Replacements in a minibinder against a Frisingicoccus nucleotidyltransferase family protein

The binder covered a surface of a nucleotidyltransferase family protein from Frisingicoccus sp. made of two helices, a strand and the neighbouring loops, where charged and nonpolar side chains lay close together. The binder, 85 residues long, faced this surface with two helices of its own. All structures and effects on binding described here were computed, and none was measured.

Target sequence: MMNIGIILLAAGEGKRFGGNKLTALLKGKPMYLWTLEKLEGLETAIPPVVVTGVPEIISAAEDRGMIAVWNREPELGISHSIRLGICRVGQLCPEIEGILFMVCDQPWLKKRTLIRMLSEFTGGILAVRNGKNTGNPVIFSHIYMEELSRLTGDTGGRRVLSRHMEDVRFLEVDDSRELQDIDTWEQLKMSERQEEN

Starting binder, which served as the first baseline: SERERRRRKARKHHRNLAQYLDELLERYESGHRTPKQLLRRLKGLRRIIRKYMRKHPDLADIFEPLLERVERLIEEIKEIIRRSQ

Here is the predicted structure of the unmutated complex.
């Protein structure tokens, strides 16, 4: 098994929810916690790195033995969170071979999918797909870390992935809900009703 | 030589881990981290150091002082937690 680290990008501004999206309750549990709990017990090179500007998420990560990185400048966009995470991983594990990037707005992603990705990664770029739909998480080989660190603004890892399609493999997941993201209050309400059915 | 290159990289890694430890302690001393939170981070750092030393026994001597410092800090923080209960 390769030396793979995890960076959870949890610095979302949350303006669409009239507050912080990640702390909004989904079925009685903060949205971020659905994702954070799935990182517990994974076989990784170092504890998961959680990049956030939200004090509640910092505390929750540290209480679980994870490595919190405080993003004091969330207005600089997701590219800044990526850079902060890569810097901390490099500080703690110079022999890192790959980094799995996650976001918190896919609460239905399964832990077994993470385990499959960690075990199936052999280099290059490994992403998830359901049919024609693609999304997070994505594992990038360490050779892409400098390019990822040079992103600016709200540009994320998809830009690097699109530039290197010849190096991309897809892990197919059967359940399309794993790739479902929640960006608005209406999507949050619909997800709660679907879970009841 | 290859041995000299490996030891130079290990010394840089040791400095990076020592800097991380200093950051953990600074946030604790400034009140931004509880004793229990610091303890968890120290145990995590200890595991990282031990794993590296087991994987690279010929480089372990470089990390022994840092491991000893971390282990001492763990025991000190455990006592602080015990006394606050």
């Amino acid at each position: 098994m390769m030396n793979i680290g995890i960076i959870l990008l949890a610095a979302g501004e949350g303006k669409r929810f009239g507050g912080n999206k990640l702390t909004a309750l989904l079925k009685g549990k903060p949205m971020y916690l659905w994702t954070l709990e799935k990182l517990e017990g994974l076989e990784t090179a170092i504890p998961p790195v959680v990049v956030t500007g939200v004090p509640e998420i910092i505390s929750a990560a540290e209480d679980r033995g994870m490595i919190a990185v405080w993003n004091r400048e969330p207005e600089l966009g997701i590219s800044h969170s990526i850079r902060l995470g890569i810097c901390r991983v490099g500080q703690l594990c110079p022999e890192i071979e790959g980094i799995l990037f996650m976001v918190c707005d896919q609460p239905w992603l399964k832990k077994r999918t993470l385990i499959r990705m960690l075990s199936e990664f052999t280099g290059g770029i490994l992403a998830v797909r359901n049919g024609k739909n693609t999304g997070n998480p994505v594992i990038f080989s360490h050779i892409y870390m400098e390019e990822l660190s040079r992103l600016t603004g709200d540009t994320g890892g998809r830009r690097v992935l699109s530039r290197h399609m010849e190096d991309v493999r897809f892990l197919e997941v059967d359940d399309s809900r794993e790739l479902q993201d929640i960006d608005t209050w209406e999507q949050l309400k619909m997800s709660e009703r679907q879970e009841e059915n | 030589s290859e041995r000299e290159r490996r030891r130079r990289k290990a010394r840089k890694h040791h400095r990076n881990l020592a800097q991380y430890l200093d950051e953990l302690l600074e946030r604790y001393e400034s009140g931004h981290r509880t004793p229990k939170q610091l303890l968890r981070r120290l145990k995590g750092l200890r595991r990282i150091i031990r794993k590296y030393m087991r994987k690279h026994p010929d480089l372990a001597d470089i990390f022994e002082p840092l491991l000893e410092r971390v282990e001492r800090l763990i025991e000190e923080i455990k006592e602080i937690i015990r006394r606050s209960q």

The first design changed binder leucine 17 to tyrosine and lysine 51 to leucine, and the modelled interaction got much weaker. Leu17, on the first helix, had rested against target Leu92, while Lys51, on the second, had only grazed target Thr44 and Ala45. The variant could not be placed reliably on the target. Tyrosine may have been too bulky, but either replacement could have been responsible.

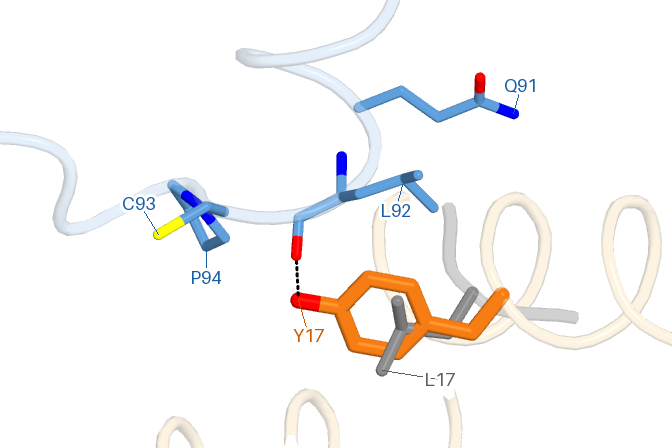
Leucine 17 to tyrosine near target Gln91, Leu92, Cys93 and Pro94, with the old side chain gray, the new one orange and target residues blue. These views use one predicted model apiece and draw its polar contacts as dashes; the description keeps to bonds found in a majority of the models.

Changing lysine 51 to arginine alone was expected to enhance affinity. Arg51 formed a hydrogen bond to target Asn3, probably helped by its longer reach and additional donor groups. Elsewhere, binder Gln37, Arg40 and His56 gained contact with target Asp63, Arg64 and Glu95, respectively. This design became the baseline.

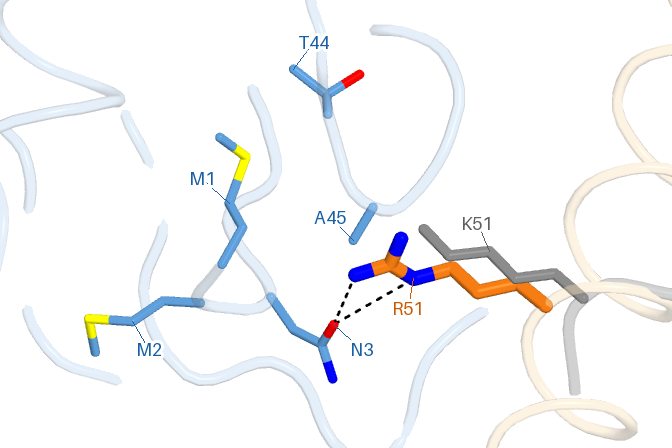
Lysine 51 to arginine, with target Met1, Met2, Asn3, Thr44 and Ala45.

On the first helix, tyrosine 20 to phenylalanine was predicted to be harmless, with no clear gain. Both rings lay against target Arg88 and Leu92, and phenylalanine also reached target Ile67. The hydroxyl therefore seemed dispensable, but the baseline was left as it was.

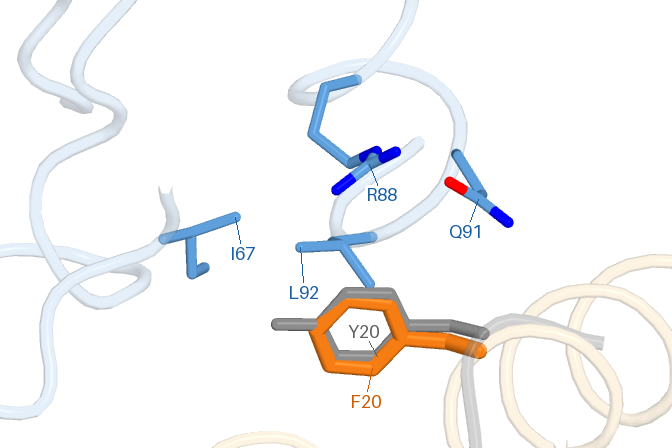
Tyrosine 20 to phenylalanine, with target Ile67, Arg88, Gln91 and Leu92.

Pairing arginine 27 to glutamine with isoleucine 48 to alanine was expected to reduce affinity sharply. Binder Arg27 had sat near the like charge of target Arg72, and binder Ile48 had nestled against target Ile46, Pro47 and Leu92. No dependable binding arrangement emerged. Loss of that nonpolar packing was the likelier cause, although the two replacements were not separated.

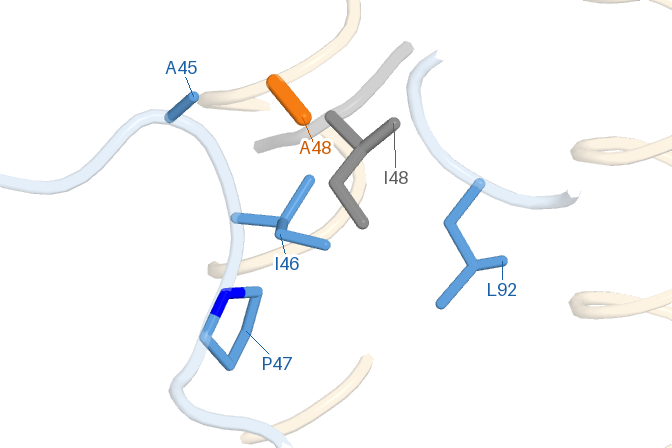
Isoleucine 48 to alanine, with target Ala45, Ile46, Pro47 and Leu92.

With arginine 41 to phenylalanine and isoleucine 48 to proline, the modelled interaction became far weaker. Binder Arg41 had hydrogen-bonded to the backbone of target Met66 and leaned on target Ile67. The new complex was too uncertain to interpret. Proline could have distorted the second helix as well as removing the isoleucine's packing, and phenylalanine could not have supplied the side-chain hydrogen bond.

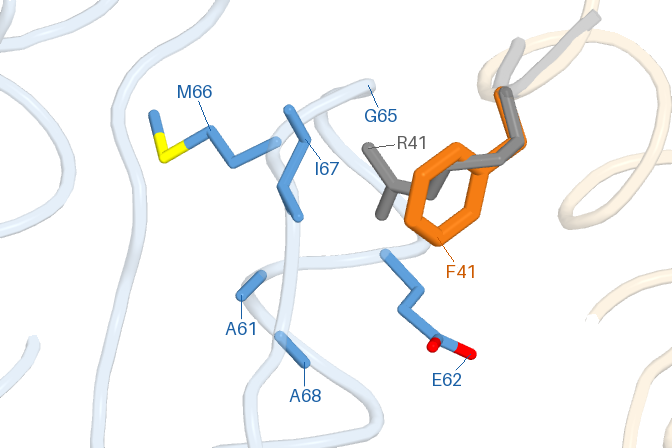
Arginine 41 to phenylalanine, laid onto the earlier design's pose, near target Glu62, Met66 and Ile67.

Tyrosine 20 to phenylalanine together with arginine 33 to leucine was predicted to be helpful. Binder Phe20 kept the ring's contacts with target Arg88 and Leu92. In the binder's loop, Leu33 only brushed target Glu62, where arginine had formed a salt bridge. The salt bridge from binder Glu23 to target Arg88 and the hydrogen bond from binder Arg41 to target Met66 also disappeared, so the contacts did not explain the gain. Since Phe20 alone had been neutral, the benefit presumably came from Leu33 or the combination. Both were carried forward.

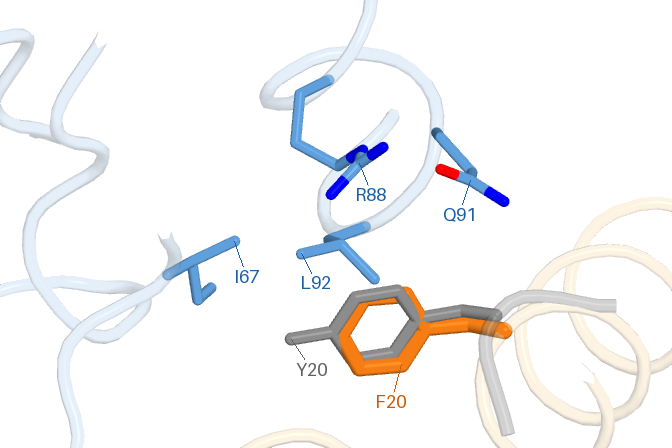
Tyrosine 20 to phenylalanine, beside target Ile67, Arg88, Gln91 and Leu92.

Taking phenylalanine 20 to tryptophan was predicted to be very harmful. Phenylalanine had fitted against target Arg88 and Leu92, whereas the variant found no convincing position. A site that accepted two single-ring side chains apparently had too little room for the larger indole.

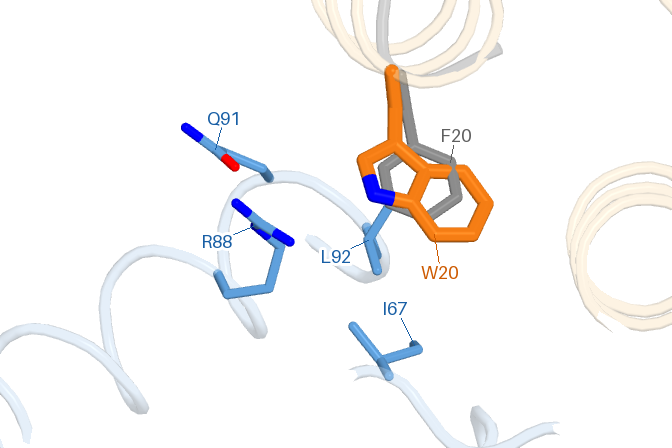
Phenylalanine 20 to tryptophan, with target Ile67, Arg88, Gln91 and Leu92.

Arginine 40 to lysine, on the second helix, made the modelled interaction stronger. Lysine preserved the hydrogen bond to the backbone of target Asp63 and the packing with target Asp63 and Gly65, but no longer touched target Arg64. Keeping a positive charge near the aspartate with less contact to a like charge may have helped. Lys40 joined the baseline.

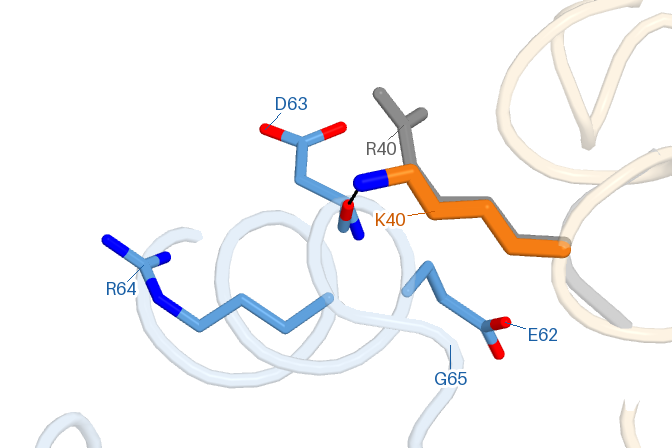
Arginine 40 to lysine, with target Glu62, Asp63, Arg64 and Gly65.

The replacement of glutamate 23 to aspartate was expected to reduce affinity. Glutamate had lightly touched target Gln91, and the shorter aspartate made no lasting contact. Binder Ile48 also lost touch with target Leu92, suggesting a shift in how the binder sat. Glu23 was retained.

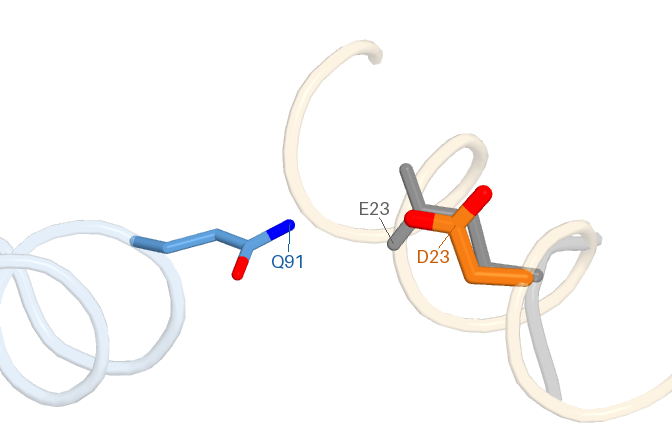
Glutamate 23 to aspartate, with target Gln91.

When the replacement was isoleucine 48 to threonine, the modelled interaction got much weaker. Threonine still met target Ile46 but lost target Pro47 and Leu92. Elsewhere, binder Phe20 lost target Gln91 and binder Arg41 lost target Ile67, and new hydrogen bonds from binder His13 and Arg41 to the target backbone did not compensate. This single replacement suggested that position 48 needed a sizeable nonpolar side chain, in keeping with the alanine and proline designs.

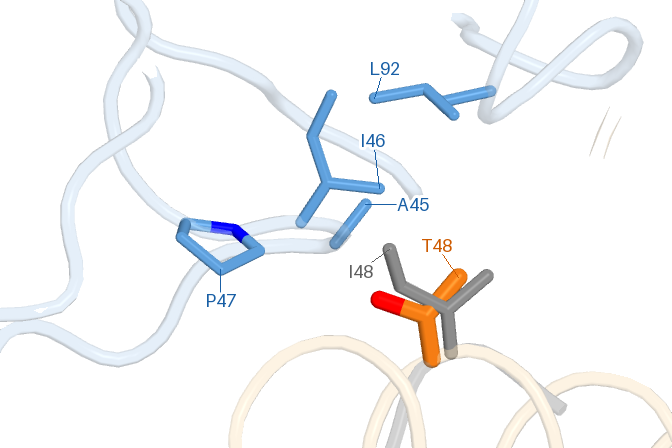
Isoleucine 48 to threonine, with target Ala45, Ile46, Pro47 and Leu92.

A design combining leucine 33 to lysine and glutamine 37 to asparagine was predicted to be harmful. Both original residues had lain against target Glu62. Binder Lys33 added salt bridges to target Glu62 and Asp63, while binder Asn37 kept a hydrogen bond to that aspartate and made one to the glutamate's backbone. However, binder Phe20 lost its packing with target Arg88 and Gln91, as did binder Lys40 with target Asp63. The added polar contacts may have come at the expense of fit elsewhere, and neither replacement was kept.

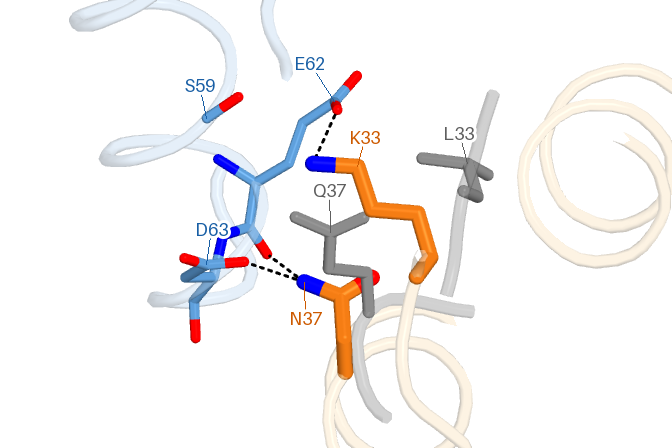
Leucine 33 to lysine and glutamine 37 to asparagine, with target Ser59, Glu62 and Asp63.

Glutamate 23 to methionine was expected to reduce affinity greatly. A marginal contact with target Gln91 gave way to an equally marginal one with target Arg88, and binder Arg41 came away from target Ile67. Removing a negative charge near the target arginine may have mattered, but these small changes did not account for so large an effect.

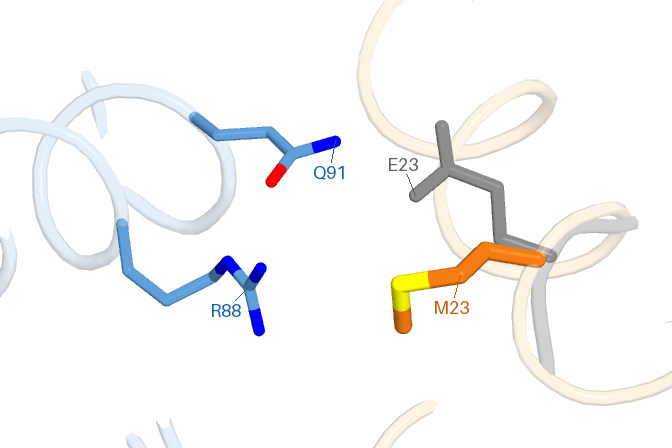
Glutamate 23 to methionine, with target Arg88 and Gln91.

Changing arginine 41 to glutamine and arginine 47 to asparagine made the modelled interaction much stronger. In the baseline, binder Arg41 had touched target Ile67 and formed a salt bridge with target Glu62, but it also lay close to the positive target Arg88. Neutral Gln41 instead hydrogen-bonded to the backbone of target Met66. Binder Arg47 had only skimmed target Pro47, and Asn47 had no persistent contact. Relief of repulsion at position 41 was a plausible reason, though neither replacement was tested alone. Both entered the baseline.

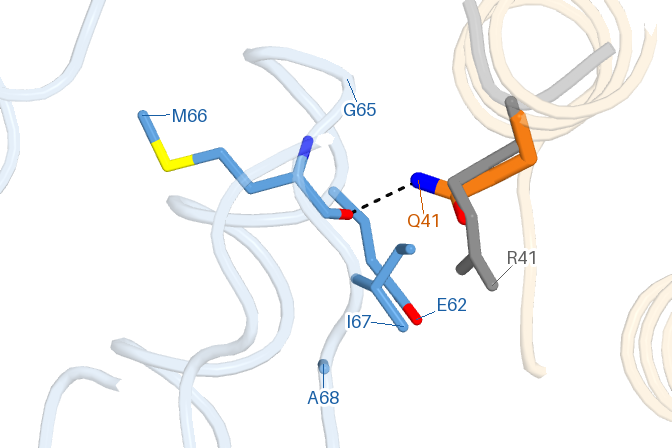
Arginine 41 to glutamine, with target Glu62, Gly65, Met66, Ile67 and Ala68.

Glutamate 23 to glutamine left the predicted affinity essentially unchanged. In this baseline, binder Glu23 again formed a salt bridge with target Arg88, whereas glutamine only brushed target Arg88 and Gln91. The charge thus seemed inessential here. Length and polarity might better explain the aspartate and methionine results, although those came from an earlier baseline. Glu23 stayed.

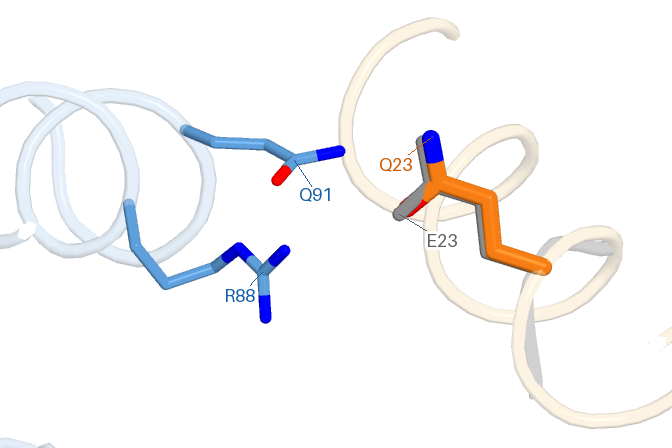
Glutamate 23 to glutamine, with target Arg88 and Gln91.

On the first helix, glutamine 19 to serine was predicted to be harmless but no improvement. Either side chain made only glancing contact with target Gln91, as might be expected at the rim of an interface. The replacement was not adopted.

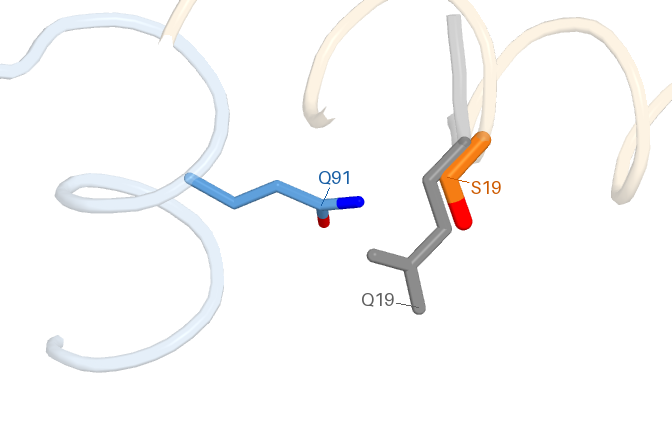
Glutamine 19 to serine, with target Gln91.

The best design overall carried tyrosine 20 to phenylalanine, arginine 33 to leucine, arginine 40 to lysine, arginine 41 to glutamine, arginine 47 to asparagine and lysine 51 to arginine. Its interface was predicted with confidence, and its modelled interaction was much stronger than that of the starting binder.

Final binder: SERERRRRKARKHHRNLAQFLDELLERYESGHLTPKQLLKQLKGLRNIIRRYMRKHPDLADIFEPLLERVERLIEEIKEIIRRSQ

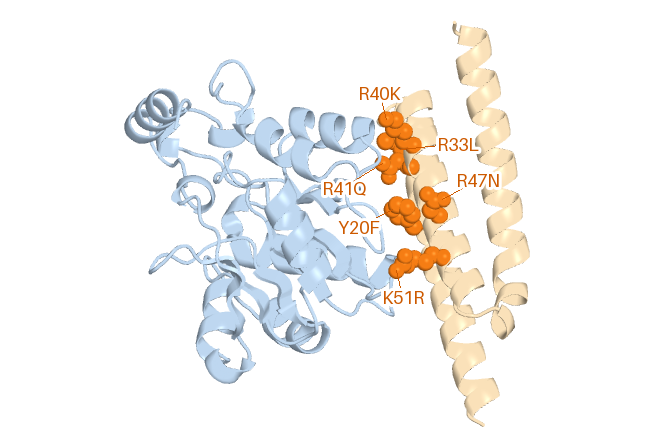
The whole final complex, with the target pale blue, the binder pale orange and side chains that differ from the start as orange spheres.

The predictions favored a nonpolar centre in which binder Leu17, Phe20 and Ile48 gathered around target Leu92, with the ring also reaching target Ile67 and Arg88, and the isoleucine covering target Ile46 and Pro47. Around that centre, they favored binder Arg51 hydrogen-bonded to target Asn3, binder Lys40 at the backbone of target Asp63, and glutamate or glutamine at binder position 23. Support for binder Gln41 at the backbone of target Met66, for binder Asn47, and for binder Leu33 and Gln37 beside target Glu62 came only from paired replacements. The predictions argued against tryptophan at binder position 20, a small, polar or helix-breaking residue at 48, and aspartate or methionine at 23. They also suggested caution with positive charge at 33 and 41, where designs with a salt bridge to target Glu62 fared worse than those without.